The surface covered by this binder was a patch of loops and short stretches of helix, rich in tyrosines, with charged and polar side chains among them. It belonged to a bacterial gamma-glutamylcyclotransferase, and the binder was a 73-residue helical miniprotein.

Here is the target: MMIIKYFAYGSNMDPQRMKERGVNYISRKPAILEGWKLVFNKISSNNPNEGYANIIKDKNSKVEGCLYEVEESEIKKLDKYEGYPNHYTRTEIEVMVEGNKVFATTYKANPEKISDALKPSKEYLNHLLKGYDCFSKEYLEKLKKTETLD

And here is the starting binder: VTPREEAQRLYRQARRLYRLYSKDGGDADERDELAAVVFKLSRVLDKHGLDDMAPARALIRAARRFLRKYEPN

Folding the sequences together gives this model.
Amino acid sequence: MMIIKYFAYGSNMDPQRMKERGVNYISRKPAILEGWKLVFNKISSNNPNEGYANIIKDKNSKVEGCLYEVEESEIKKLDKYEGYPNHYTRTEIEVMVEGNKVFATTYKANPEKISDALKPSKEYLNHLLKGYDCFSKEYLEKLKKTETLD
Amino acid sequence: VTPREEAQRLYRQARRLYRLYSKDGGDADERDELAAVVFKLSRVLDKHGLDDMAPARALIRAARRFLRKYEPN
């Protein structure tokens, strides 16, 4: 049995979404990814103007999210939803959890699936907002101000 | 080919793909294929004011609900 540390910064921060996707996790804790920026530039196949969550390097920014501990078999369930490897790929990043540096797996958009000037739907953004127990009030207020398609 | 004929063709295609993929969720390429046809059907209906194709609009709603379950990341 192998435990994977998975950093979620998108809709998987919503624990109800994780439950609906059948992903069992051992723990779920706040985590901070420094030197990266949350963007919504992953092209949606459903609507070419809609964007899903992604991260890009930006030394003056940080991404706040949830660190899950899951068995390795559980991360493979997420691959189906993420369209791995064609839409999102897995990569390793270093996050801060309770004051400690932790290496974690995260999903990052395939470069050929990104575009500028995309916006999330309000419904999609609401899944990120349900991660409020994983990030600061300041981050929550900034996220609420995200411009949406609707 | 008239706009109505194009919409009917796209409706049949979207219906077939939805029935195939909604049972087990499909893979990402299959969901992309369905999404593309649904998007194109929706645009044809709206652009040409095809308001009397209620089954097609119902299918669009159902397919979009299914596709939202697989929103990535």

At the outset, the binder's second helix lay against the target's loops around S45 and H87. Its third helix met the target's R17, R21, Y81 and E123, and its tail, residues 71 to 73, sat among the target's Y9, Y52, Y88 and Y124. Every structure and every change in binding you'll meet was computed, and none was measured. Each mutant was built on the best design so far and compared with it.

## Mutant 1: E71F

The E71F variant lost a great deal of predicted affinity. In the binder's tail, the glutamate had formed a salt bridge with the target's R17 and rested against Y52 and Y124. Phenylalanine kept Y52 and a backbone hydrogen bond to the target's R21, but gave up R17 and Y124. It also removed a negative charge near the target's E50, yet that apparently could not make up for leaving R17 without a polar partner here.

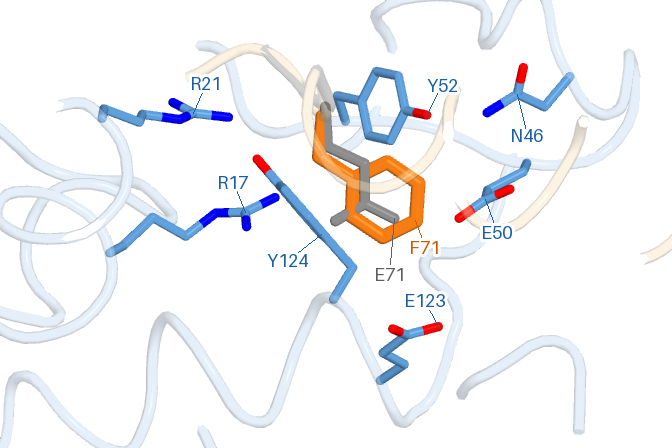
E71F near the target's R17, R21, Y52 and Y124, with the old side chain gray, the new one orange and target residues blue. Here and below, any dashes link polar atoms that lie close in one sampled model; some don't hold up in repeat predictions, and the text doesn't count them.

## Mutant 2: N73Y

If N73Y were made, the prediction said, binding would be badly compromised. The binder's last residue had hydrogen-bonded to the target's Y9 and the backbone of A53, while its own backbone engaged S11, E82 and Y124. With tyrosine there was no reliable placement of the binder to inspect. My reading is that the ring was too bulky for so snug a site.

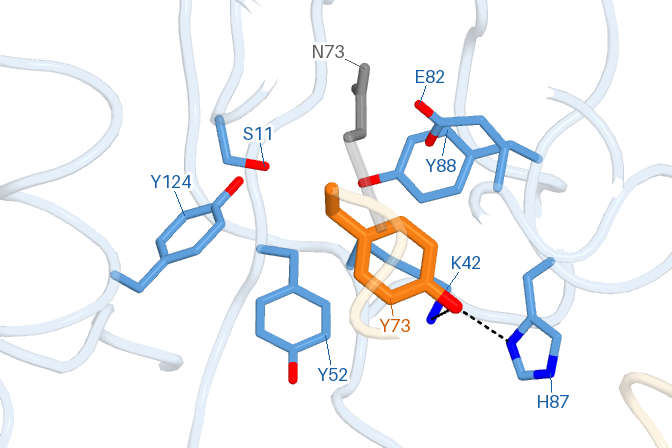
N73Y among the target's S11, Y52, E82, Y88 and Y124.

## Mutant 3: Y70R

With Y70R, modelled binding came out weaker than for the best design so far. Arginine, at the end of the third helix, leaned on the target's Y81 just as tyrosine had. Elsewhere, the target's H87 traded its hydrogen bond from the binder's D32 to D29. A positive charge may have been unwelcome so near the target's R21 and K80.

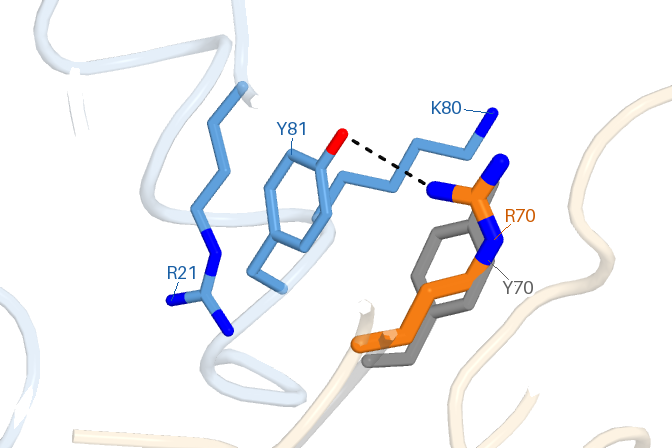
Y70R beside the target's R21, K80 and Y81.

## Mutant 4: Y70M

Assuming the binder acquired Y70M, the complex was expected to be more stable, and this became the best design so far. Methionine also lay against the target's Y81. The binder's A28 moved from the target's G83 to H87, D29 took over the bond to H87, R31 reached the backbone of Y81, and L67 left N46. But arginine had brought the same shifts, so they can't explain the difference. Perhaps a flexible, uncharged side chain simply fitted Y81 best.

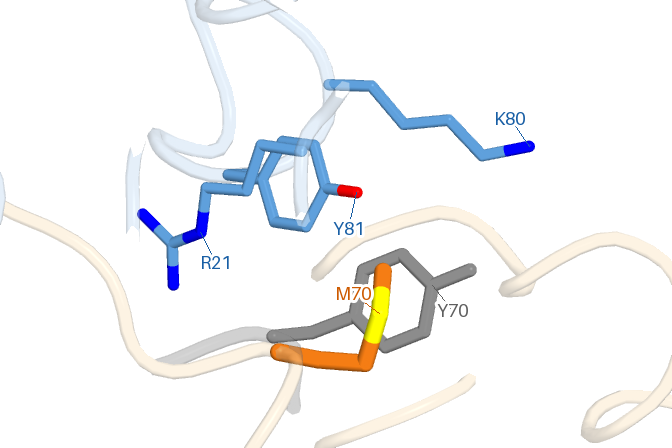
Y70M beside the target's R21, K80 and Y81.

## Mutant 5: K69R

Once K69R was introduced, the binder was predicted to hold the target about as before. This third-helix position bonded to the target's R21 through its backbone, which lysine and arginine did equally well. The lysine stayed.

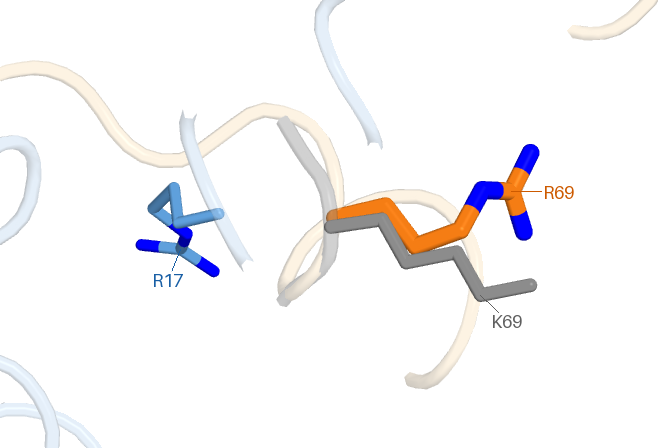
K69R with the target's R17.

## Mutant 6: D32H

The computed verdict on D32H was a sharp reduction in affinity. Like aspartate, histidine touched and hydrogen-bonded to the target's S45 from the second helix. The losses were elsewhere: the binder's D29 let go of the target's H87, A35 left N46, and R68 no longer lay against E123. In these surroundings, the larger ring may have nudged the helix out of place.

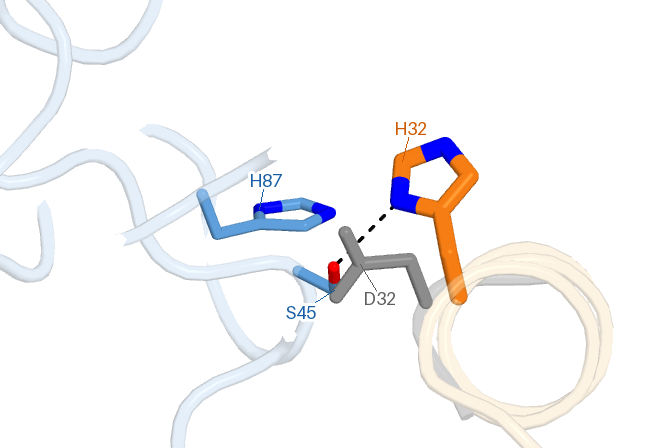
D32H next to the target's S45 and H87.

## Mutant 7: A35V

The A35V variant suffered a large drop in predicted affinity. One helical turn beyond position 32, the alanine had sat against the target's S45 and N46. Valine yielded no trustworthy model of the complex, so I can only infer that its branched side chain needed more room than that loop allowed.

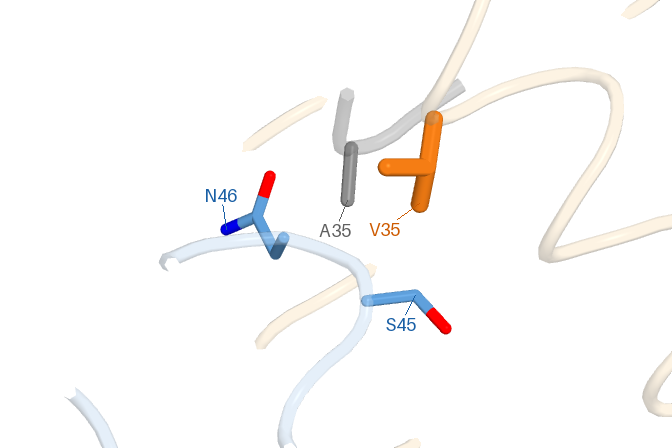
A35V facing the target's S45 and N46.

## Mutant 8: K69D and M70K

If K69D and M70K were made together, binding would probably be much impaired. Aspartate preserved the backbone bond to the target's R21, and lysine even added a hydrogen bond to Y81. The binder's D32 regained the target's H87, while P72 lost its backbone bond to Y124. A positive charge at 70 was again a suspect, but we can't separate it from the charge reversal at 69.

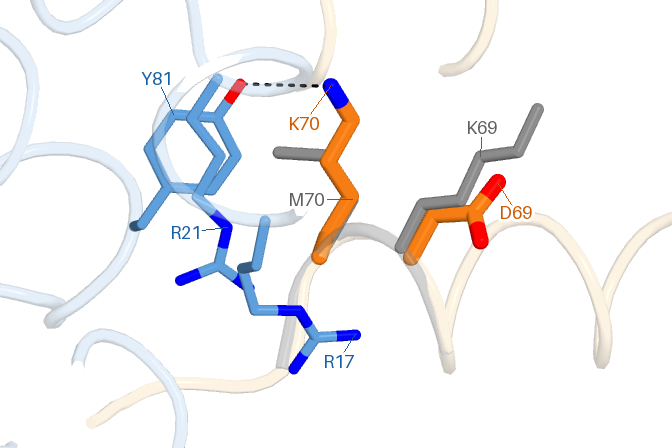
K69D and M70K near the target's R17, R21 and Y81.

## Mutant 9: A35V and E71S

With A35V and E71S, predicted binding came out far weaker. Valine only grazed the target's S45 and N46, and the binder's A28 and D29 came away from H87. Serine replaced the salt bridge to the target's R17 with hydrogen bonds. Since A35V alone had already cost so much, this told us little about serine.

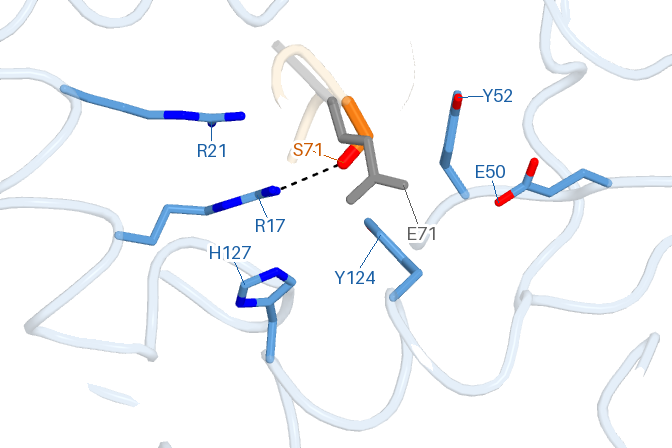
E71S amid the target's R17, R21, Y52 and Y124.

## Mutant 10: D32T and R68D

Given D32T and R68D, the complex was expected to be far less stable. The binder's D32 had bonded to the target's S45, and R68, in the third helix, had formed a salt bridge with E123. No dependable arrangement emerged for the mutant. Aspartate at 68 could well have repelled E123, though threonine may share the blame.

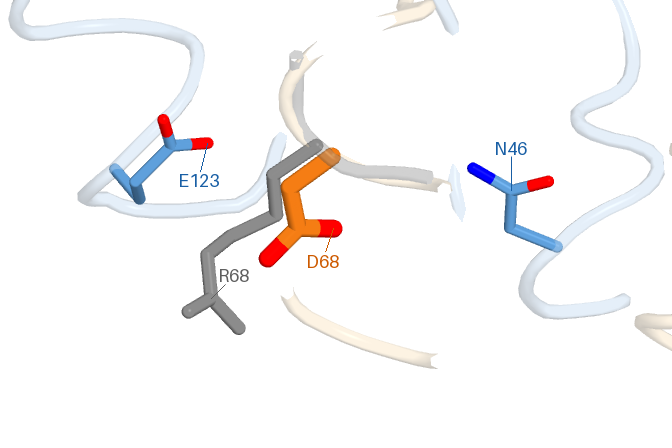
R68D near the target's N46 and E123.

## Mutant 11: A36I and E71L

Once A36I and E71L were in place, the modelled binder held the target much more loosely. At 36, in the second helix, both side chains merely brushed the target's S45. Leucine kept the target's Y52 and Y124 but lost R17, and the binder's F39 slipped off N47. That echoed E71F, with a nonpolar group facing an arginine, although the isoleucine's part was unresolved.

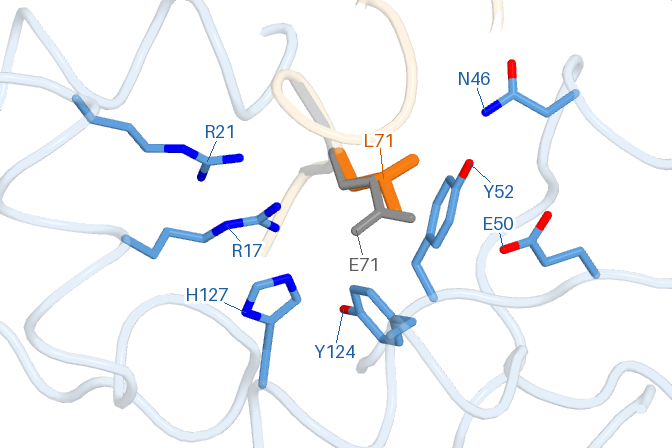
E71L amid the target's R17, R21, Y52 and Y124.

## Mutant 12: D32H and A35G

D32H with A35G was computed to be affinity-enhancing, and the pair joined M70 in the best design so far. Histidine now lay against the target's S44, S45 and H87, without the hydrogen bond to S45. Glycine scarcely met S45 and N46.

Remember that D32H alone had been very costly. Removing the methyl group a turn away may have let the helix settle so that the ring could fit. A35G was never tried alone, so we don't know whether histidine added to the gain or was just tolerated.

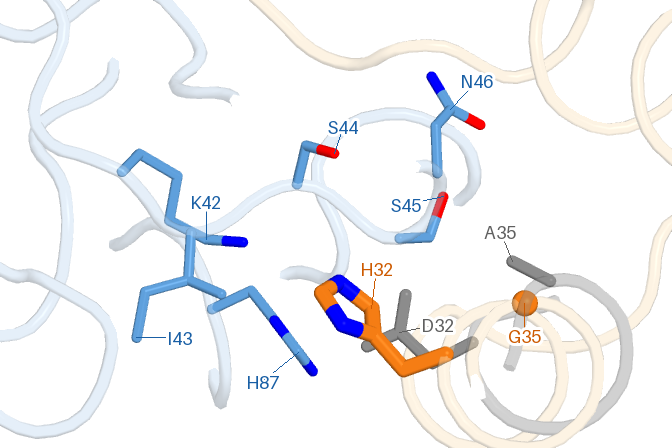
D32H and A35G along the target's S44, S45, N46 and H87.

## Mutant 13: A28R

The A28R variant gave up much of its predicted affinity. Alanine, early in the second helix, had rested on the target's H87. Arginine kept that contact, added G83 and bonded to the backbone of Y81, while the binder's P72 lost its backbone bond to Y124. The long, charged side chain may have disturbed the tail's seating, but the contacts don't fully explain so large a loss.

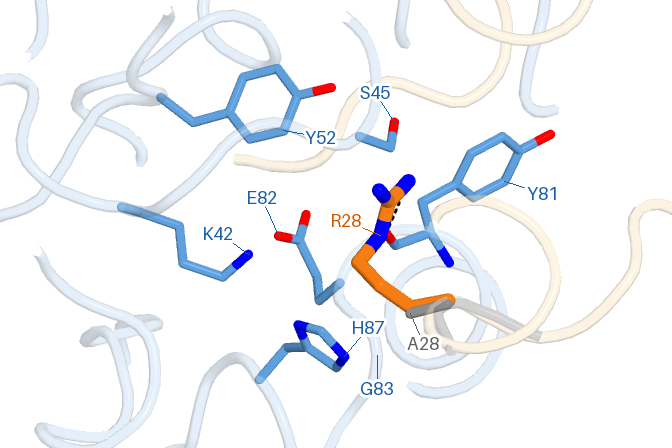
A28R near the target's Y81, G83 and H87.

## Mutant 14: F39Y and I60V

If F39Y and I60V were made, binding would probably be little affected. Tyrosine, in the second helix, covered the target's N47 and P48 as phenylalanine had. Position 60, in the third helix, had no lasting contact with the target either way. Neither mutation was kept.

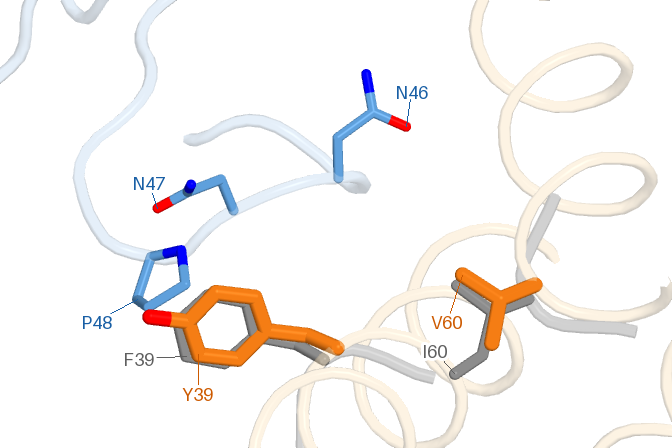
F39Y and I60V, with the target's N46, N47 and P48.

## Mutant 15: F39Y and S42A

With F39Y and S42A, modelled binding came out about equal to the best design so far. The ring again met the target's N47 and P48. Farther along the second helix, neither serine nor alanine at 42 engaged the target consistently, which probably left little to change.

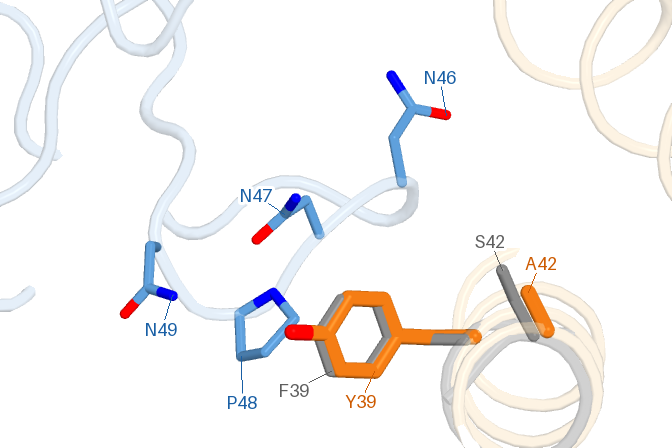
F39Y and S42A, with the target's N47, P48 and N49.

## Mutant 16: F39Y

Assuming the binder took F39Y alone, the complex was expected to be about as stable as before. Either ring sat on the target's N47 and P48, and the added hydroxyl found no partner on the target. The shared ring seemed to do the work, and phenylalanine stayed.

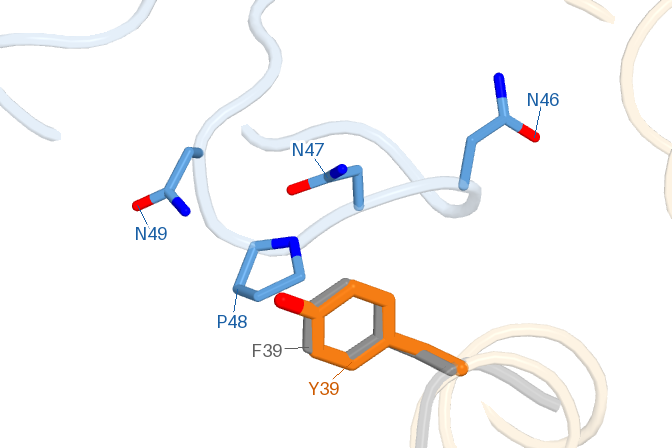
F39Y against the target's N47 and P48.

## Mutant 17: E71Q and N73Q

Once E71Q and N73Q were introduced, the binder was predicted to bind much as it had. Q71 exchanged the salt bridge for hydrogen bonds to the target's R17 and E123, and removed the like charge near E50. Q73 reached the target's Y6, giving up hydrogen bonds to Y9, S11 and A53. The binder's P72 switched its backbone bond from Y124 to S11, and R68 lost its salt bridge to E123.

So the charge at 71 was dispensable, at least in this pair. Gains and losses may have cancelled, and the original tail was retained.

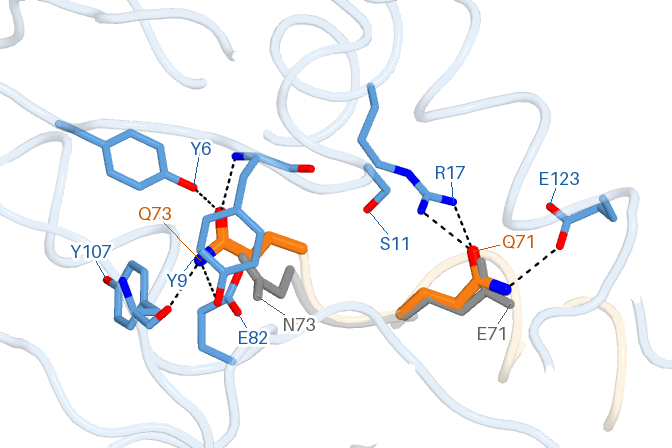
E71Q and N73Q among the target's Y6, Y9, S11, R17 and E123.

## Mutant 18: K69R

The computed verdict on K69R, now alongside H32 and G35, was affinity-neutral. The backbone bond to the target's R21 persisted, and again neither side chain appeared to contribute a contact.

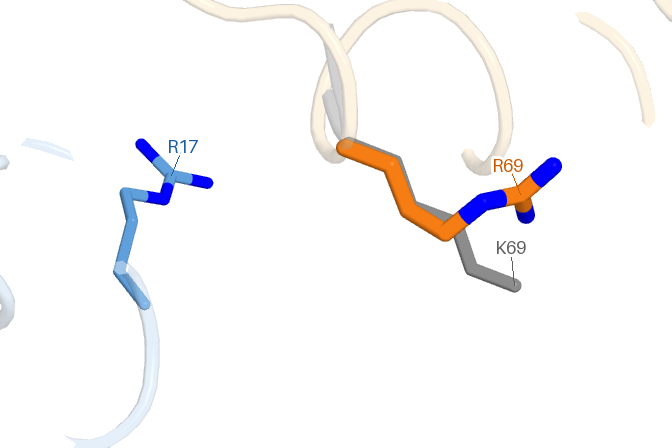
K69R with the target's R17.

## Mutant 19: A28V and E71D

The variant with A28V and E71D lost predicted affinity. Valine kept the target's H87 and added G83. Aspartate bonded to the target's N46 and Y52, but no longer reached R17 and still sat near the negative E50. The shorter reach is a plausible cause, though extra bulk at 28 could also have mattered.

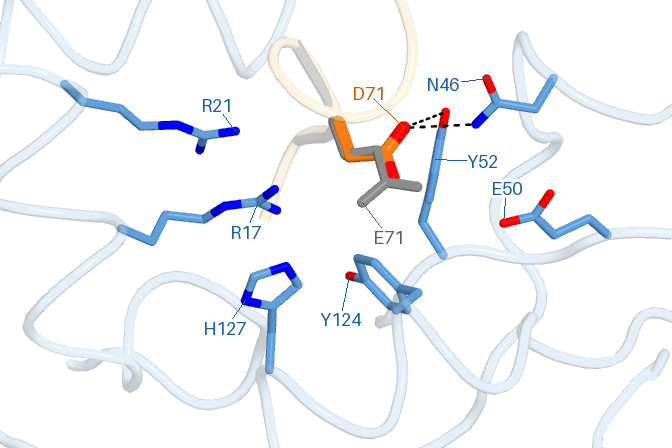
E71D amid the target's R17, N46, E50 and Y52.

## What the target wanted

The best design overall was mutant 12, carrying D32H, A35G and Y70M. Its interface was modelled with confidence, and it was predicted to bind far better than the starting design.

Here is its sequence: VTPREEAQRLYRQARRLYRLYSKDGGDADERHELGAVVFKLSRVLDKHGLDDMAPARALIRAARRFLRKMEPN

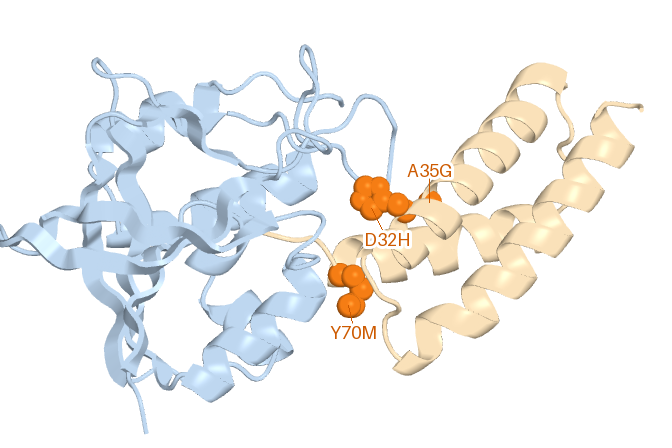
The whole final complex, with the target pale blue, the binder pale orange and side chains that differ from the start as orange spheres.

In the binder's tail, the predictions favored a polar side chain at 71 long enough to reach the target's R17, then P72 against Y52 and Y88, and a compact amide at 73. Glutamate and asparagine served at 71 and 73, as did a pair of glutamines. In the third helix, they favored uncharged methionine at 70 against the target's Y81, and keeping R68 opposite E123, although that position was never changed alone. Lysine or arginine suited 69.

Along the second helix, they favored a small residue at 28 beside the target's H87, and histidine at 32 only in company with glycine at 35. Either phenylalanine or tyrosine at 39 could cover the target's P48. What they advised against was bulk at 35 or 73, arginine at 28, a positive charge at 70, and a nonpolar side chain at 71.